Mutating a minibinder against Rad52

The target is the DNA repair protein Rad52: MENLEIYDRVRVVPENAQKAIQGGRLKGKTDINPMWRIKTLTDQFGICGIGWKYIITKQWLESGGGNEVSAFVNIDLFIKVDGQWSDAIPGTGGSSFVTMEKSGAYTSDECYKMALTDAISVACKSLGMGADIYWGQDSTKYDAKPEQQMQNKQVQQPKQSQNKPVPQVPGESVLKTIRGINNIDEVIDLCKGDYKVYRGTKLFNDTVNSKLKELGYGSTPV

The starting binder is: GLEEATKIIKEFLEKHVRHLPLNTPNEYYWRDKNGQWWLAEFQAEEDENGEHYVVFYDIRPISGPR

Predicted structure:
Amino acid sequence: MENLEIYDRVRVVPENAQKAIQGGRLKGKTDINPMWRIKTLTDQFGICGIGWKYIITKQWLESGGGNEVSAFVNIDLFIKVDGQWSDAIPGTGGSSFVTMEKSGAYTSDECYKMALTDAISVACKSLGMGADIYWGQDSTKYDAKPEQQMQNKQVQQPKQSQNKPVPQVPGESVLKTIRGINNIDEVIDLCKGDYKVYRGTKLFNDTVNSKLKELGYGSTPV
Amino acid sequence: GLEEATKIIKEFLEKHVRHLPLNTPNEYYWRDKNGQWWLAEFQAEEDENGEHYVVFYDIRPISGPR
Repeated sequence: MENLEIYDRVRVVPENAQKAIQGGRLKGKTDINPMWRIKTLTDQFGICGIGWKYIITKQWLESGGGNEVSAFVNIDLFIKVDGQWSDAIPGTGGSSFVTMEKSGAYTSDECYKMALTDAISVACKSLGMGADIYWGQDSTKYDAKPEQQMQNKQVQQPKQSQNKPVPQVPGESVLKTIRGINNIDEVIDLCKGDYKVYRGTKLFNDTVNSKLKELGYGSTPV
Repeated sequence: GLEEATKIIKEFLEKHVRHLPLNTPNEYYWRDKNGQWWLAEFQAEEDENGEHYVVFYDIRPISGPR
């Protein structure tokens, strides 16, 4: 396996899994749907527990100052590659347990659930999951102003333009679905719909073209 | 000291105990006014009447958060 193979498969977040944050301190940043991460892990590695898993290794509370309290969760994430479990991929997530609001202190019932979601996202970053989103947000973090044009040039270097996101590499589940279709129109409909984000990758295009040829769609020169 | 730290953390955690998962070991790290770090090891439990309370396993000074 090439070292960037997994990274390149998971780096692109499809548009339907992205939401711009509308308010607060994170306004203008992109929220990535947590269920997309779970779907992507499942698609790339198999069912949770068989192809990937995590273990909660610690959860704790910590004072943040000003009567506010944070909650944290550590996990170890594991993926199976070529029949072998990886070493632990660590992730730490945080959330608010006690927050000071205008009406007084607010205490969350969901602090560890939210911290766990955050910890999984952190561990998945080490696999490259959503990397193209984080490269854009990190450029804002490392620059004096968000409108710095050097970031546009950097995006262009990976062949990214205003009308072309980097396509998502499909996992084995997606490829198996295509291979099992017996109707040309269904293959085409998937490519125009749910599988649109995979179009442009060699792996996806070759799989689709092979299936269409098998079903008698057109002839292939060469 | 330990007596003051124990009183402060007991009062705080008992105030918020209904928001904590039951029967789950947990840790709380805080820094007192003198800069001393503390650790409380505890869990939330439920009595026979359904009232939540905190059980402390240890409260001790530490050199810094883990």

All structures and binding effects here, however plausible, are computed predictions rather than measurements.

Following the binder mutations E27->I and Y29->F, how does binding compare with that of the incumbent, the best design so far?

Prediction: It is far worse, and no reliable complex emerges. In the starting binder, strand residue E27 forms a salt bridge with target K58, and Y29 hydrogen-bonds to the same lysine. Neither nonpolar replacement can do this, which may explain the loss.

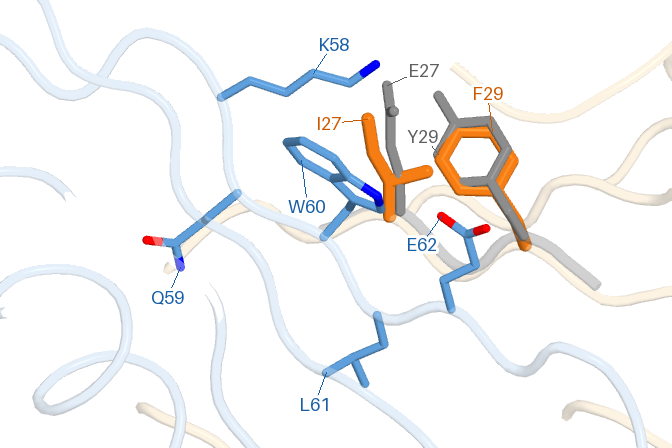
Y29->F and E27->I beside target K58, W60 and E62, with old side chains gray, new ones orange and target residues blue. Throughout, dashed lines are the polar contacts of just the one model drawn; some don't hold up in repeat predictions, and the text doesn't count them.

Would one anticipate the variant with L20->M and Y28->L to bind less well than the incumbent?

Prediction: No, comparable binding is anticipated, and the starting design stays. In the binder's loop, M20 keeps leucine's contact with target F97 and also reaches Y112. Binder L28 still rests on target L61 but loses tyrosine's contact with V69 and hydrogen bond to S63. Gain and loss may cancel.

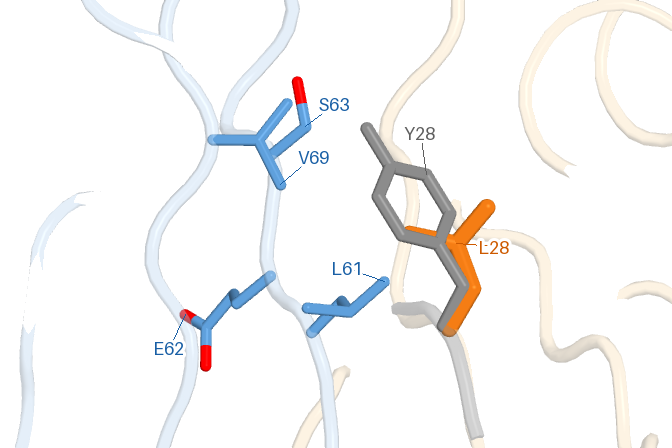
Y28->L beside target L61, S63 and V69.

Is the variant with E27->L, Y29->R and F42->W an improvement or a regression?

Prediction: A large regression, with no dependable pose. The acid that paired with target K58 is gone, and the new arginine could repel that lysine. F42, on the binder's second strand, only grazed target L61, so its part is unclear.

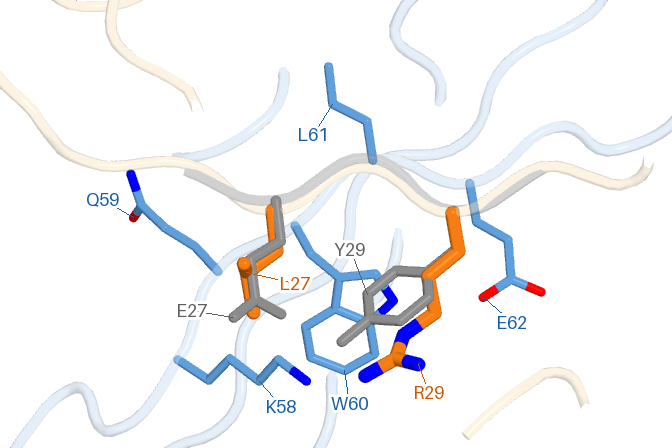
Y29->R and E27->L, overlaid on the incumbent's pose, beside target K58, W60 and E62.

Are E27->R, Y28->S and P65->E together favourable for binding?

Prediction: No, they are strongly unfavourable, and the binder's placement becomes uncertain. Reversing the charge at binder position 27 probably sets it against target K58, while serine offers little of Y28's packing surface for target L61 and V69. Binder P65, in the tail, had only marginal contact with target E62.

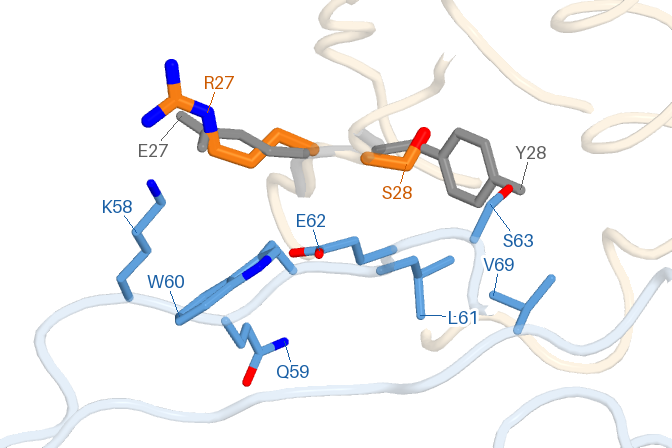
E27->R and Y28->S, overlaid on the incumbent's pose, beside target K58, L61 and V69.

What happens to binding with P21->K and Y28->H?

Prediction: It likely falls sharply, and no trustworthy complex is found. The binder's loop proline lay against target Y112, and its Y28 against target L61 and V69. More polar replacements may suit these surfaces poorly, though neither mutation is tested alone.

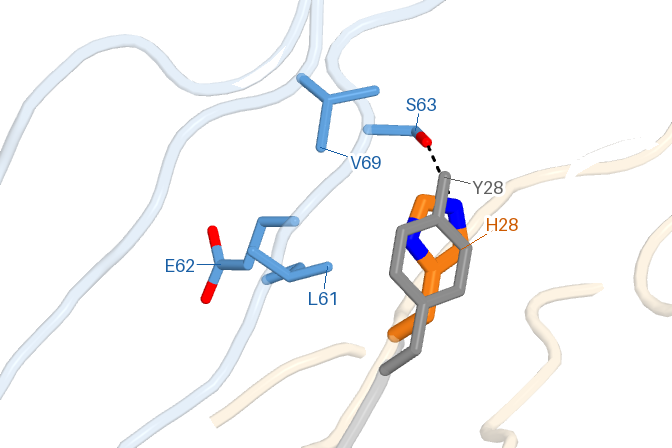
Y28->H beside target L61, S63 and V69.

How do L13->F, Y28->E and Y29->E affect complex formation?

Prediction: It is strongly disfavoured, with no convincing pose. In the original arrangement, one new acid would face the target's hydrophobic L61 and the other its acidic E62, both plausible penalties. The binder's helix residue L13 only brushed target L61.

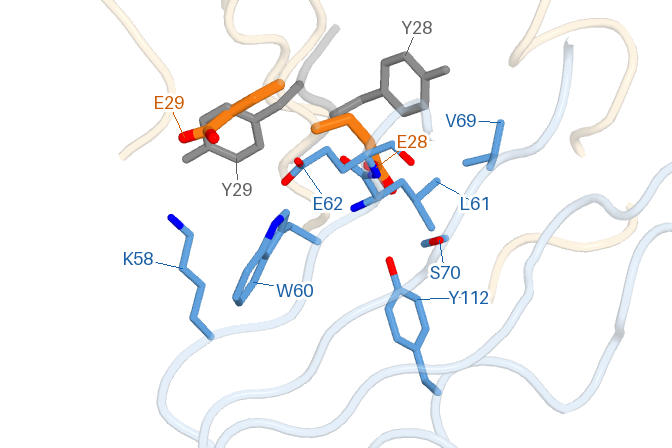
Y29->E and Y28->E, overlaid on the incumbent's pose, beside target K58, L61 and E62.

Following H16->R, W30->Y and N49->D, how does the binder compare with the incumbent?

Prediction: It binds far better, and all three mutations are carried forward. On the binder's helix, R16 retains histidine's contacts with target F97 and V98 and its hydrogen bond to T107, and now also packs against T107. Binder position 30 still only skims target S63, and position 49 has no lasting contact.

Elsewhere, binder Y29 and R31 gain backbone hydrogen bonds to target S63 and binder W37 meets target E62, while binder Y28 leaves target V69. Arginine's reach may help, but the credit cannot be assigned to one mutation.

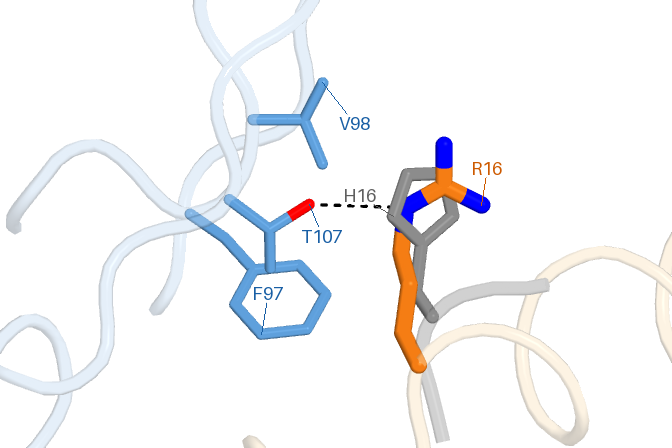
H16->R beside target F97, V98 and T107.

Would one anticipate weaker binding with N26->L, Y28->F and Y29->A?

Prediction: No, binding is comparable, and the incumbent stays. Binder L26 trades a hydrogen bond to target Y112 for packing, and F28 adds target E62 and V69 to its L61 contact. Binder A29 loses target K58 and W60 but keeps its backbone pairing with L61 and S63. The tyrosine ring therefore seems dispensable, at least alongside this extra packing.

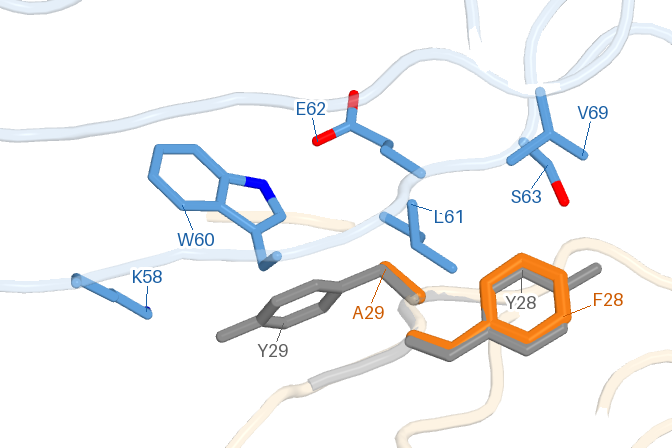
Y29->A and Y28->F beside target K58, W60, L61 and V69.

Is the variant with P21->V and E27->F an improvement or a regression?

Prediction: A large regression. Binder V21 keeps the contact with target Y112 and adds a backbone hydrogen bond to S108. Binder F27 stays paired with the backbone of target L61 and lies against W60, but gives up the K58 salt bridge, the likelier cause of the drop.

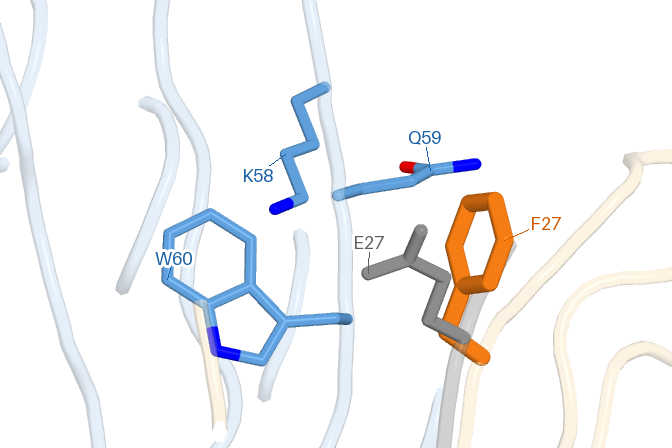
E27->F beside target K58, Q59 and W60.

Are T24->S and G64->S favourable for binding?

Prediction: Yes, and both join the incumbent. In the binder's loop, S24 keeps threonine's hydrogen bond to target Q59, and the backbones of binder S24, P25 and E27 each gain one to that residue. The smaller side chain may let the loop settle closer. Binder position 64 makes no persistent contact before or after, though an indirect effect is possible.

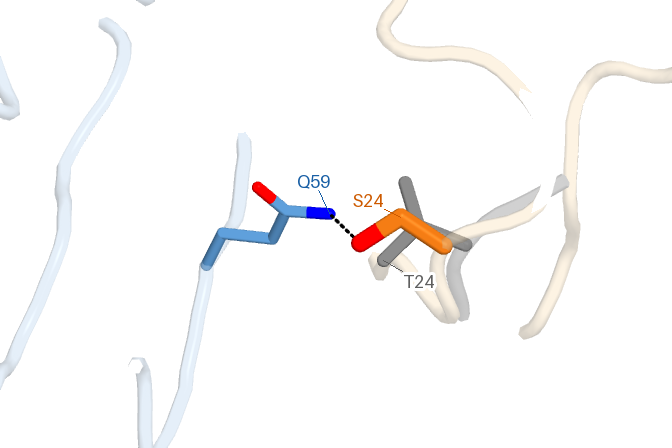
T24->S beside target Q59.

What happens to binding with R16->G, N26->Q and R31->H?

Prediction: It likely goes down, and the pose shifts. Glycine loses arginine's hold on target V98 and T107 and scarcely reaches F97. Binder Q26 keeps target Y112 but leaves Q59, as do the backbones of binder S24 and P25. Binder H31 preserves the backbone bond to target S63, so the other two mutations look more suspect.

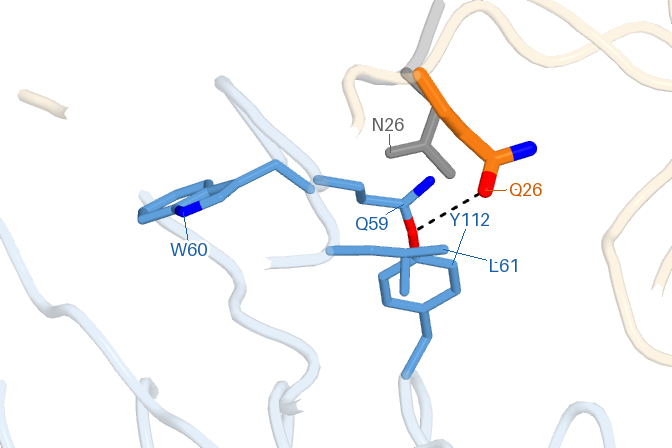
N26->Q beside target Q59 and Y112.

How do P25->A, Y30->E and R31->K affect complex formation?

Prediction: It is disfavoured. Binder A25 keeps its backbone bond to target Q59, and position 30 remains peripheral, but K31 loses the bond to target S63. Binder S24 and Y29 each lose a backbone hydrogen bond, and W37 parts from target E62. These scattered losses suggest a less well seated strand.

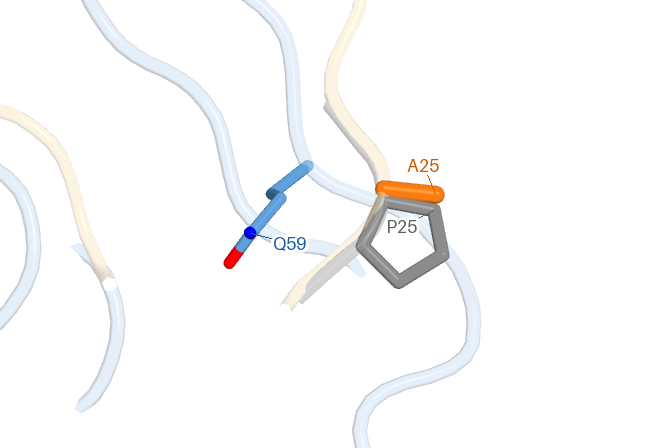
P25->A beside target Q59.

Following L20->V, N26->A and F42->Y, how does the binder compare with the incumbent?

Prediction: It binds worse. Binder V20 keeps target F97 and adds Y112, while binder position 42 stays marginal. Alanine, however, loses N26's packing and its hydrogen bond to target Y112, and binder S24 and P25 release target Q59. Losing this polar network plausibly explains the decline.

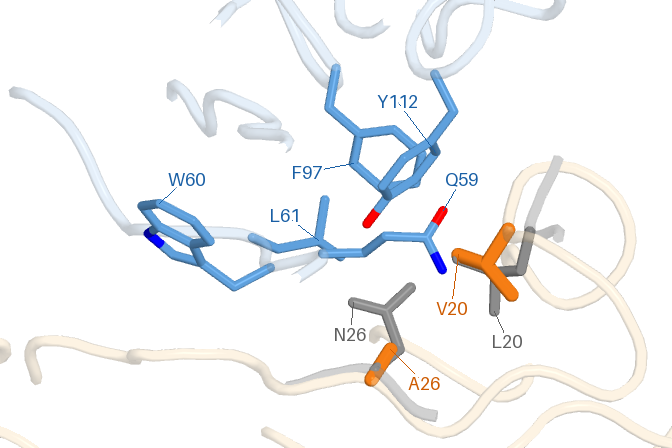
L20->V and N26->A beside target Q59, F97 and Y112.

Would one anticipate weaker binding with S24->A and Y29->E?

Prediction: Yes, weaker binding is anticipated. Binder A24 loses both of serine's hydrogen bonds to target Q59. Binder E29 keeps the strand pairing but no longer bonds to target K58, and puts negative charge near target E62. Either change could be costly.

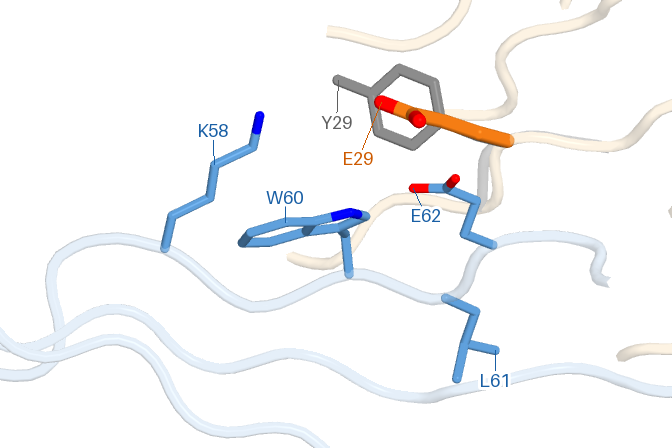
Y29->E beside target K58, W60 and E62.

Is the variant with R16->L, R31->N and W37->T an improvement or a regression?

Prediction: A large regression. Binder L16 retains target F97 but not V98 or T107. On the binder's second strand, T37 loses tryptophan's contacts with target E62 and S63. Binder N31 keeps its backbone bond, so the smaller side chains at 16 and 37 are the likelier causes.

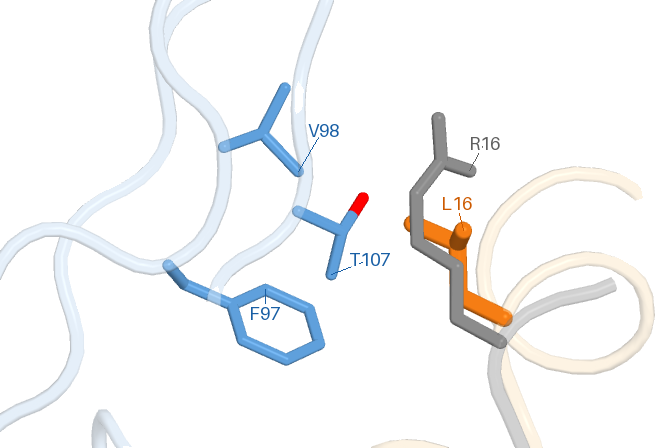
R16->L beside target F97, V98 and T107.

Are E27->D and Y28->Q favourable for binding?

Prediction: No, they are strongly unfavourable, and the complex cannot be modelled with confidence. Aspartate keeps the charge but may be too short to pair well with target K58. Polar glutamine may also cover target L61 less well than tyrosine, and the two effects cannot be separated.

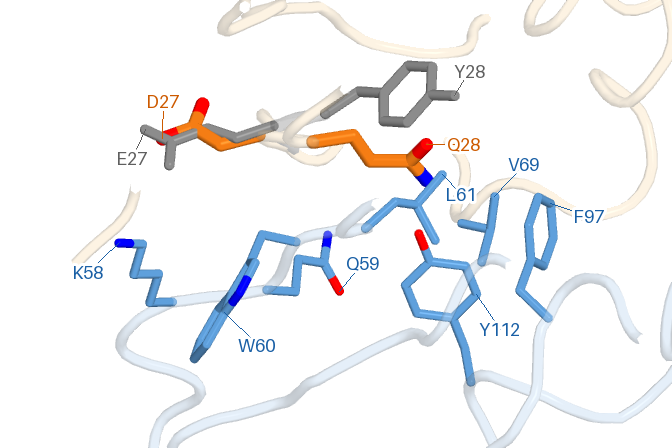
E27->D and Y28->Q, overlaid on the incumbent's pose, beside target K58, W60 and L61.

What happens to binding with H19->N and Y29->H?

Prediction: It likely stays put, and the incumbent is retained. On the binder's helix, N19 preserves histidine's hydrogen bonds to target S108 and D109 and most of its packing. Binder H29 still lies against target W60 and E62 and swaps a hydrogen bond to K58 for one to E62, apparently an even exchange.

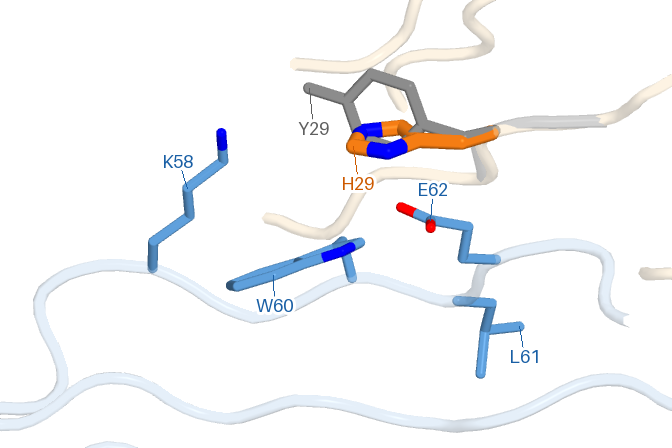
Y29->H beside target K58, W60 and E62.

How do R16->S, P21->F and Y29->W affect complex formation?

Prediction: It is strongly disfavoured, and the binder moves. Binder S16 loses target V98 and T107, binder F21 leaves target Y112, and binder W29 lacks the bond to target K58. Binder S24 and P25 also let go of target Q59. New contacts from binder N23 and P25 apparently do not compensate.

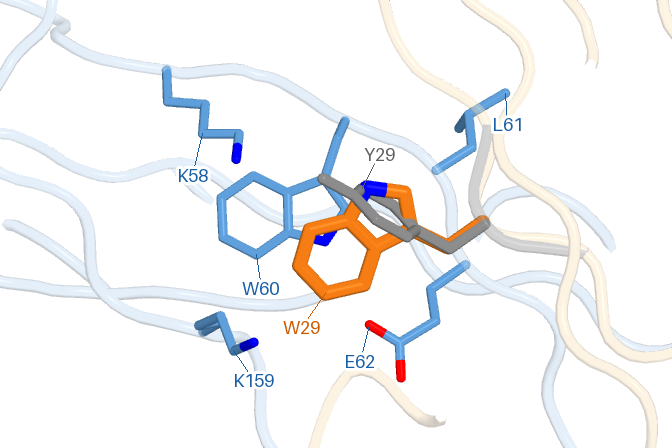
Y29->W beside target K58, W60 and E62, with the incumbent overlaid on the new pose.

The best design carries H16->R, T24->S, W30->Y, N49->D and G64->S, and is predicted to bind far better than the start, with a confidently modelled interface. Its sequence is: GLEEATKIIKEFLEKRVRHLPLNSPNEYYYRDKNGQWWLAEFQAEEDEDGEHYVVFYDIRPISSPR

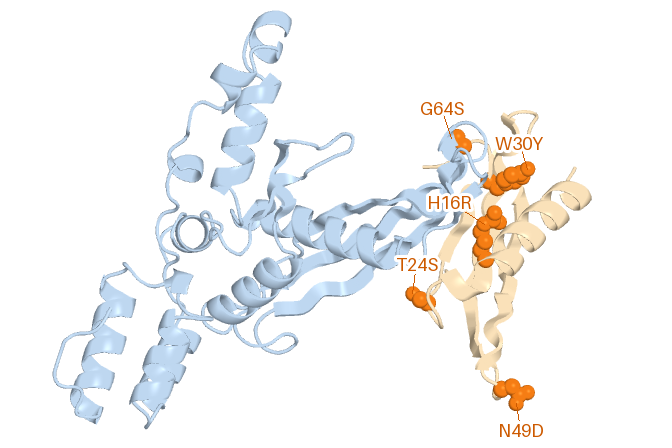
The final complex, with the target pale blue, the binder pale orange and side chains that differ from the start as orange spheres.

The predictions favour a binder strand whose backbone pairs with target Q59, L61 and S63. On that strand they favour glutamate at 27 to meet target K58, since every variant replacing it fares far worse, though always alongside other mutations. Binder position 28 appears to need an aromatic or leucine side chain over target L61. Position 29 is more tolerant, accepting tyrosine, histidine or alanine in the combinations tried.

Around the strand, the predictions favour arginine at binder position 16 across target F97, V98 and T107, and a hydrogen-bonding side chain at 19 for target S108 and D109. They also favour a hydrophobic residue at 20, binder P21, S24 and N26 against target Y112 and Q59, and binder W37 over target E62. The changes to avoid are shrinking position 16, placing serine, histidine, glutamine or an acid at 28, putting an acid at 29, and breaking the loop's hydrogen bonds to target Q59.